Engineer: The target is a small CPxCG-related zinc finger protein from Syntrophomonadaceae: MAISDDLAYELAYLSANGLDLEWSDMVCPDCGSKLTVIAVNDNRVPDFEVVICPVCEAQVKRIRADIGYRIAEIKTSAP

The starting binder is an antibody Fv: VH: EVKLVESGPELKKPGETVKISCKASGFTLTDHDINWVKQAPGKGLKWMGWINARTGKPTYADDFKGRFAFSLETSASTAYLQINNLKNEDTATYFCARVSVEDGAMVYWGQGTTLTVSS VL: DIVMTQAPATLSVTPGDRVSLSCRASQSVYKQLYWYQQKSHESPRLLLKYISQLASGIPSRFSGSGSGSDFTLTINSVEPEDVGMYYCQNTWDEPETFGGGTKLEIK

Predicted complex (target, then binder):
């Protein structure tokens, strides 16, 4: 999975500080972009976010993300 | 070929425990989340929740919090559903399913495991 | 929880008929609406994704329409092999609920 160096650093920092990172793969219903979404949770008070496609700005899905989420476009090489 | 093969039928008594397996082939299990779906006899499909393939963290629908446990054995490419303290209403077929990245939906389904719980 | 309501519960038809199956959500699910077919003693099979897009390998006689909270699955010319249960599913929000299903049968 190719993610930016800045994103990789931030995810490592968040994990090192005890936050739960939940990876989910999604497809934008409007433009078909394949996305990796990383929800950031502290598991204290549930909170929810609407995922916005970084390519076309469509609303993709509502997810649990107590702190927030991070997102990257992916290439699929699955069977 | 992506395949999910579930363990065989189970006959149990109330109070017992069952562990249903879902063996994955044709893909790397840790790259793809596994969903679980219940279908009671003559009834519709009921989403139970899923297990995050990267972290092993399960998420349960409210009706399945407590006696139900999802887990992974990555070295065996297998996901598990365990049901403790079985009740008669647990009688159902249980499916494991994987989301297709291309379709964004549950495309790959196991064949189902029939569980009968009776006194 | 988003409640998915399907109607009718049973639909009896003659091969060649054009039929429509209803699915209503208790709140908007945007485009996160899927349709599945389940034949007797089989696992569910994805028919339509994102309301109206055919899944791989699904015949063009199946189509979907609707928006927001009111959706329709249409089978343009029913064939005998279409007998089975049809389910809609919300994937907008958890729990990713299914509708109660519509049974399609041949007269």

Where does it sit?

Analyst: Across strands bearing Asp20, Glu22, Trp23, Val27, Lys34, Val50 and Val60 to Arg62, and loops bearing Pro29, Asp30 and Gln59. Binder residues are marked HC or LC, for heavy or light chain, and numbered sequentially along each; unmarked residues are the target's. All structures and outcomes here are computed, not measured.

Engineer: The first trial combines HC T28D, HC E102R and LC K31R. HC Thr28 has no steady contact, HC Glu102 grazes Val27 and Lys34, and LC Lys31 rests on Pro29 and salt-bridges Asp30. Better binder or worse?

Analyst: Worse, by prediction. No reliable pose emerges, so the cause is unclear, though HC Arg102 might repel Lys34.

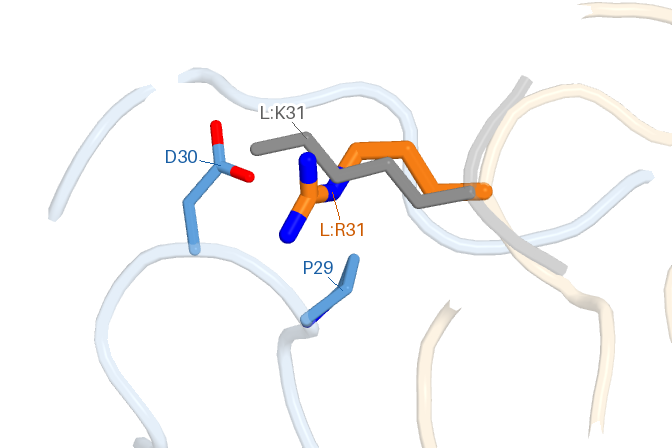
LC K31R by Pro29 and Asp30, with the old side chain gray, the new orange and target residues blue. The close-ups each come from a single predicted structure, whose polar contacts are dashed; some don't hold up in repeat predictions, and the text doesn't count them.

Engineer: Rate HC D33E with HC R54F. HC Asp33 brushes Trp23, and HC Arg54 lies against it.

Analyst: Most likely harmful. The modelled placement is uncertain, and neither mutation can be singled out.

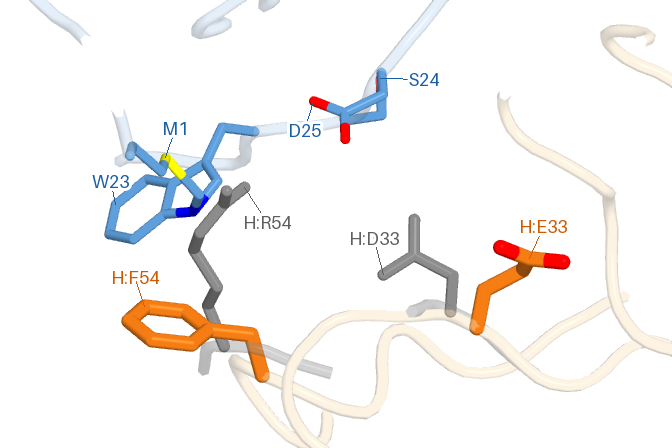
HC R54F and D33E near Trp23, Ser24 and Asp25.

Engineer: LC Tyr30 touches Gln59. LC Trp92, in CDR-L3, lies across Val50 and Gln59 to Arg62, hydrogen-bonding backbone to backbone with Arg62. Do LC Y30F and W92L strengthen the hold?

Analyst: No, predicted binding is far weaker, with no dependable pose. Leucine probably cannot cover the surface that the broad indole ring does.

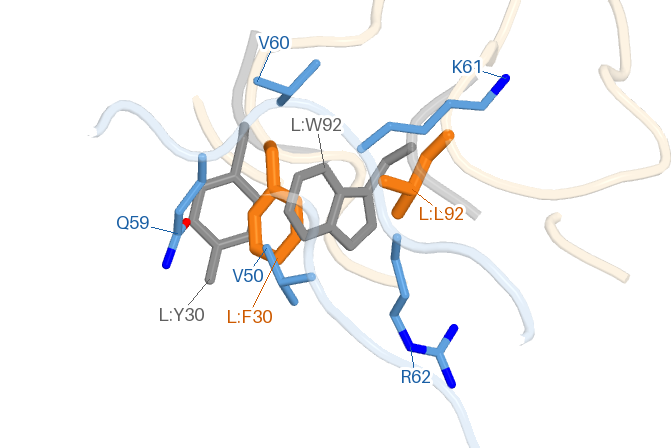
LC W92L and Y30F beside Val50 and Gln59 to Arg62.

Engineer: Does LC Y30L alone, changing that contact with Gln59, make the binder less sticky?

Analyst: No, about equally sticky in the model. Leucine also rests on Gln59, so the ring seems dispensable. The parent sequence, our best so far, stays unchanged.

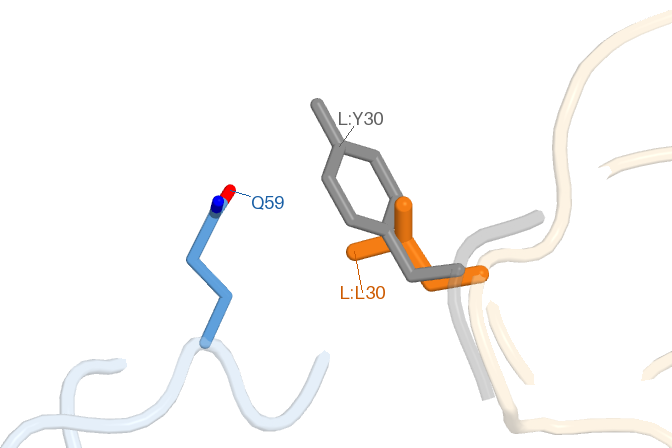
LC Y30L beside Gln59.

Engineer: LC Asp93 leans on Arg62 and salt-bridges it. True or false: LC D93E costs binding.

Analyst: False; it gains predicted binding and enters the parent sequence. Glutamate keeps the salt bridge, and its extra methylene may let the charges meet more comfortably.

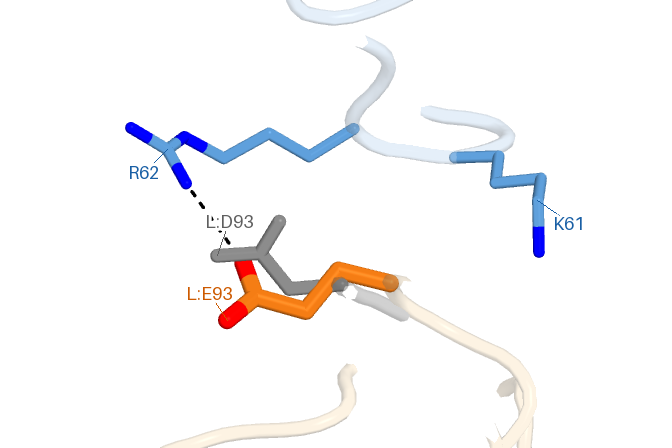
LC D93E near Lys61 and Arg62.

Engineer: HC Asp103 has no steady contact, and the backbone of LC Thr91 hydrogen-bonds to Lys61. Is HC D103E with LC T91R deleterious?

Analyst: No, it is predicted to be advantageous, and both carry forward. HC Glu103 stays clear of the target, while LC Arg91 keeps the backbone bond but brings positive charge near Lys61. LC Tyr30 gains a hydrogen bond to Gln59, which may help; the mutated residues' own contacts don't explain the gain.

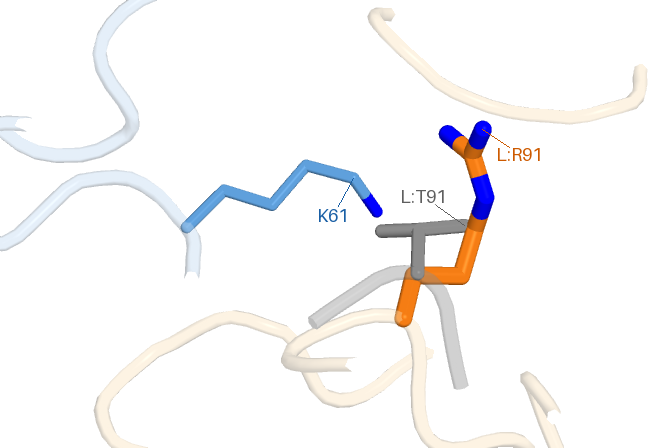
LC T91R beside Lys61.

Engineer: With LC Tyr30 now both touching and hydrogen-bonding Gln59, is LC Y30W better or worse?

Analyst: Neither; the prediction is comparable, and tyrosine stays. Tryptophan lies against Gln59 without the hydrogen bond, suggesting a tolerant position.

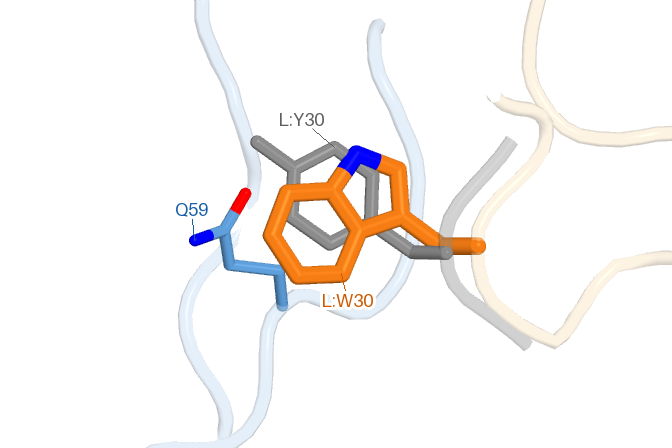
LC Y30W beside Gln59.

Engineer: Rate LC Q53R with E96I. LC Gln53 skims Pro29, and LC Glu96 salt-bridges Lys61.

Analyst: Harmful, most likely. LC Arg53 still only skims Pro29, while LC Ile96 makes no steady contact. Leaving Lys61 without its acidic partner is the likelier cause.

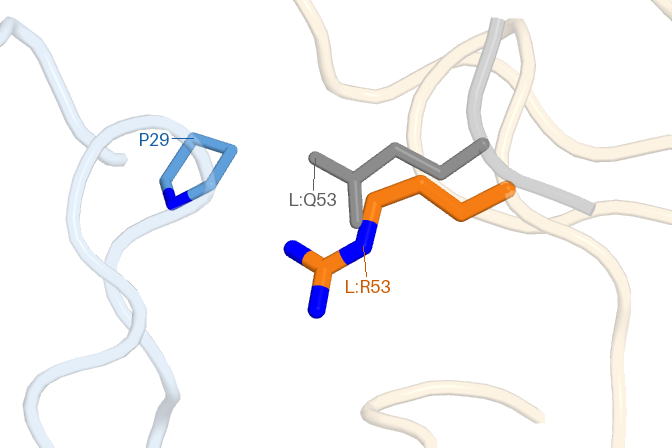
LC Q53R near Pro29.

Engineer: LC W92D and E96Y replace the ring covering Val50 and Gln59 to Arg62, and the acid paired with Lys61. Do they strengthen binding?

Analyst: No, predicted binding falls sharply and the pose becomes unreliable. Aspartate might attract Arg62, but it offers little packing surface, and tyrosine cannot form a salt bridge.

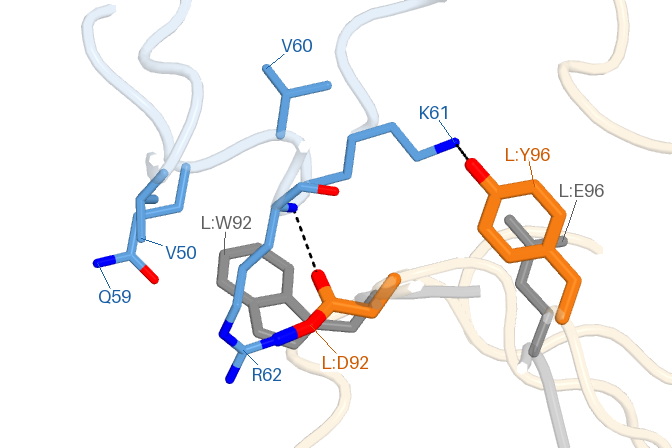
LC W92D and E96Y beside Val50 and Gln59 to Arg62.

Engineer: Neither HC Asp31 nor HC Met106 steadily touches the target. Do HC D31S and M106E make the binder less sticky?

Analyst: No, it is predicted to be stickier, and both join the parent sequence. Neither new residue makes steady contact, but HC Val101 now meets Asp25 and Met26, and HC Lys57 regains a salt bridge to Glu22. LC Tyr30 loses its hydrogen bond. The benefit seems indirect, perhaps from loops settling differently.

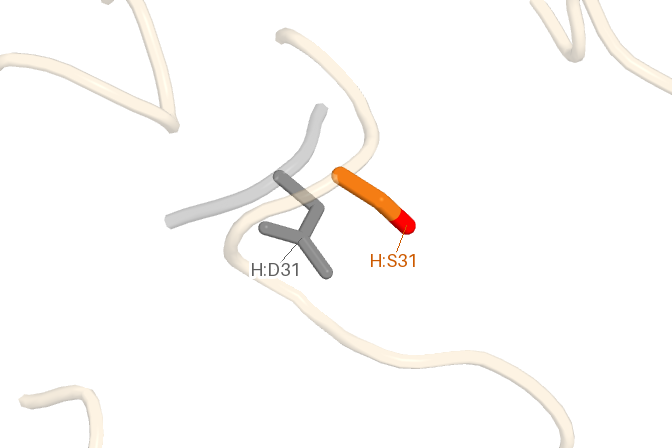
HC D31S, with no target residue close enough to draw.

Engineer: LC Gln32 hydrogen-bonds to the Val60 backbone, and LC Glu93 pairs with Arg62. True or false: LC Q32W with E93Q costs binding.

Analyst: True, much predicted binding is lost, and no convincing pose remains. Tryptophan may crowd the strand, and glutamine lacks the charge that suits Arg62; either could matter.

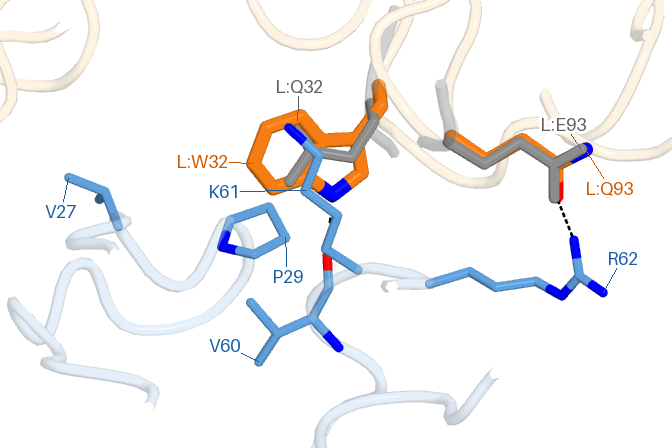
LC Q32W and E93Q near Val60, Lys61 and Arg62.

Engineer: HC Arg54 rests on Trp23 and LC Tyr30 on Gln59. LC Tyr50 covers Val27 and Pro29 and hydrogen-bonds to the Val27 backbone. Are HC R54Y, LC Y30S and LC Y50F together deleterious?

Analyst: No, they are computed to be advantageous, and all carry forward. HC Tyr54 lies against Trp23, LC Ser30 hydrogen-bonds to Gln59, and LC Phe50 keeps the packing without the hydrogen bond. A nonpolar ring plausibly suits Val27 and Pro29, but the credit cannot be divided.

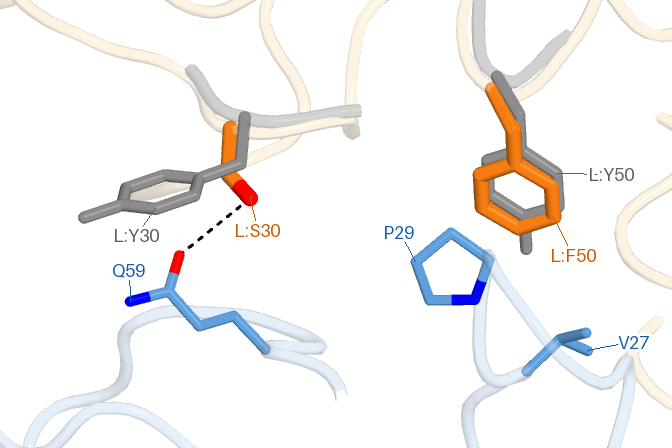
LC Y50F and Y30S near Val27, Pro29 and Gln59.

Engineer: Next come LC Q32M, F50Y and E93D, altering the bond to Val60, the packing on Val27 and Pro29, and the bridge to Arg62. Better or worse?

Analyst: Worse, as modelled. LC Met32 loses the hydrogen bond and only grazes Val60. LC Tyr50 restores its bond to Val27 and LC Asp93 still bridges Arg62, yet these reversions could also contribute to the drop.

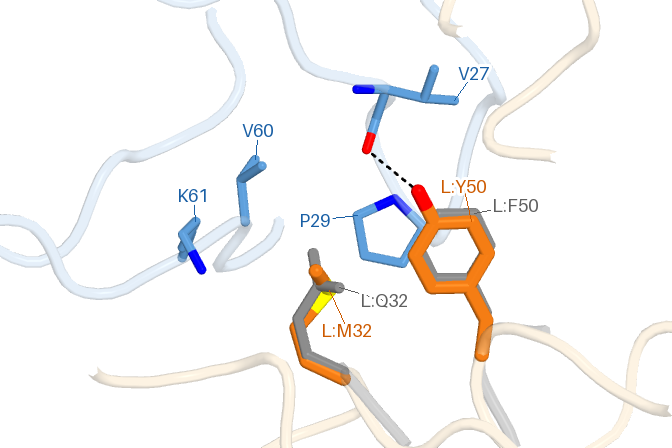
LC F50Y and Q32M near Val27, Pro29, Val60 and Lys61.

Engineer: Rate HC Y54R with LC R91T, reverting the residues that lie on Trp23 and bond to Lys61.

Analyst: Neutral, most likely, so neither is kept. Both contacts persist, the like charge near Lys61 goes, and HC Ser31 gains a hydrogen bond to Asp25. Unless effects cancel, the partner mutations probably drove those earlier gains.

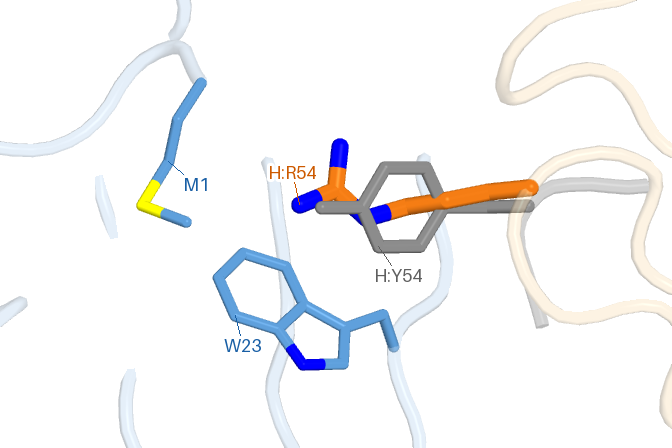
HC Y54R near Met1 and Trp23.

Engineer: HC Ala105 touches Val27, LC Phe50 covers Val27 and Pro29, and LC Glu96 bridges Lys61. Do HC A105L, LC F50L and LC E96D strengthen the hold?

Analyst: No, predicted binding weakens. HC Leu105 still touches Val27, but LC Leu50 reaches only Pro29, and LC Asp96 hardly meets Lys61. Neighboring contacts with Gln59, Asp30 and the Pro29 backbone also go. Both new LC side chains may lack the reach.

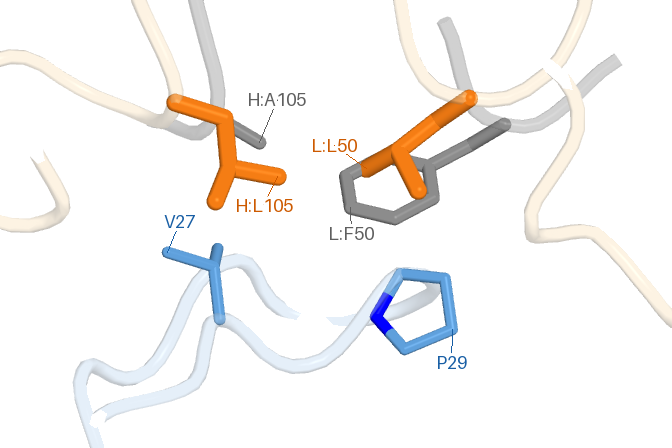
LC F50L and HC A105L by Val27 and Pro29.

Engineer: What about just LC F50Y and E93D, at the Val27 and Pro29 patch and the Arg62 bridge? Less sticky?

Analyst: Yes, far less sticky in the prediction. LC Tyr50 bonds to Val27 again and LC Asp93 bridges Arg62, but HC Lys57 stops packing against Glu22 and LC Ser30 loses its bond to Gln59. The local contacts don't explain so large a drop. It does suggest LC Q32M need not have caused the earlier one.

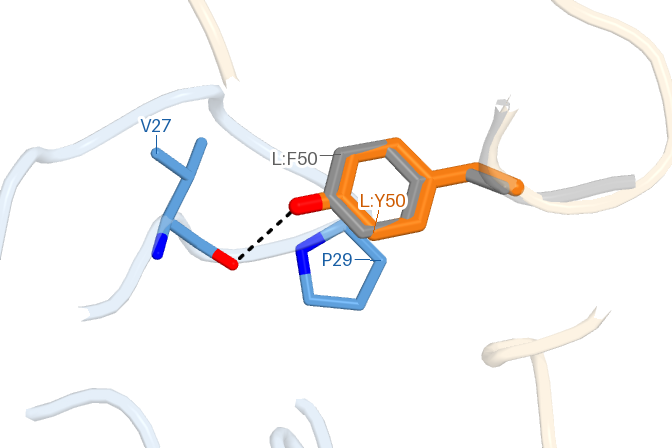
LC F50Y by Val27 and Pro29.

Engineer: HC Thr55 grazes Glu22, and LC Gln53 now hydrogen-bonds to the Pro29 backbone. True or false: HC T55Y with LC Q53W costs binding.

Analyst: False; predicted binding stays about level, and the parent sequence stands. HC Tyr55 touches and hydrogen-bonds Trp23, while LC Trp53 trades its bond for packing on Asp30 and Gly32. Gains and losses may balance.

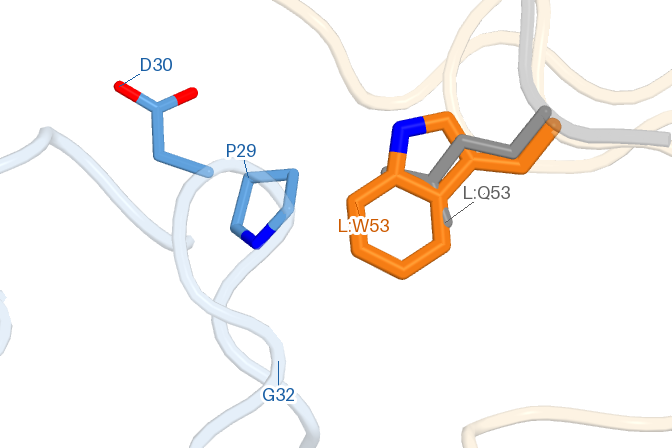
LC Q53W near Pro29, Asp30 and Gly32.

Engineer: HC Ser31 brushes Asp25. Is HC S31V deleterious?

Analyst: No, it is computed to be neutral, and serine stays. Valine makes no steady contact, so that light touch probably matters little.

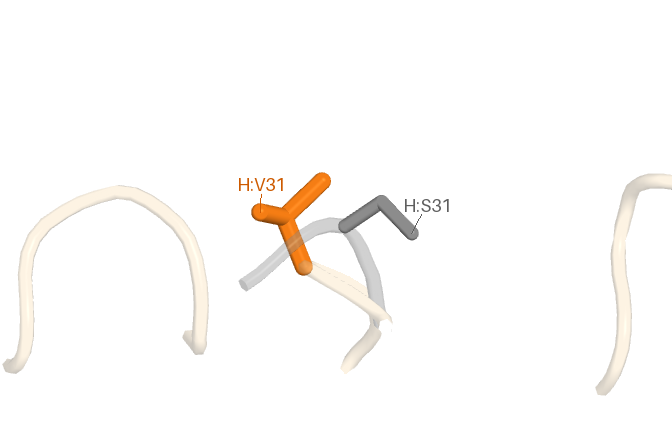
HC S31V, with no target residue near enough to show.

Engineer: Which design comes out best?

Analyst: The one with HC D31S, R54Y, D103E and M106E, and LC Y30S, Y50F, T91R and D93E. It is predicted to bind far better than the start, with a confidently modelled interface: VH: EVKLVESGPELKKPGETVKISCKASGFTLTSHDINWVKQAPGKGLKWMGWINAYTGKPTYADDFKGRFAFSLETSASTAYLQINNLKNEDTATYFCARVSVEEGAEVYWGQGTTLTVSS VL: DIVMTQAPATLSVTPGDRVSLSCRASQSVSKQLYWYQQKSHESPRLLLKFISQLASGIPSRFSGSGSGSDFTLTINSVEPEDVGMYYCQNRWEEPETFGGGTKLEIK

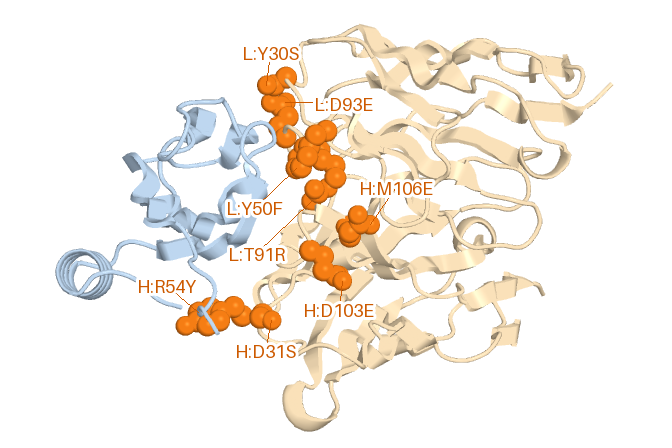
The final complex, target pale blue and binder pale orange, with changed side chains as orange spheres.

Engineer: What does this target want from a binder?

Analyst: The predictions favor a broad aromatic, LC Trp92, over Val50 and Gln59 to Arg62, with glutamates at LC 93 and 96 reaching Arg62 and Lys61. They favor phenylalanine at LC 50 over Val27 and Pro29. The best design also keeps HC Lys57 paired with Asp20 and Glu22, LC Lys31 with Asp30, HC Val101 packed along Asp25 to Val27, and HC Asn52 and LC Gln32 bonded to the target's backbone, though none is tested alone.

LC 30, HC 31 and perhaps HC 54 accept varied side chains. The predictions argue against shrinking LC Trp92, shortening or neutralizing those glutamates, and putting bulk at LC 32, with the caution that most of this evidence comes from combined mutations.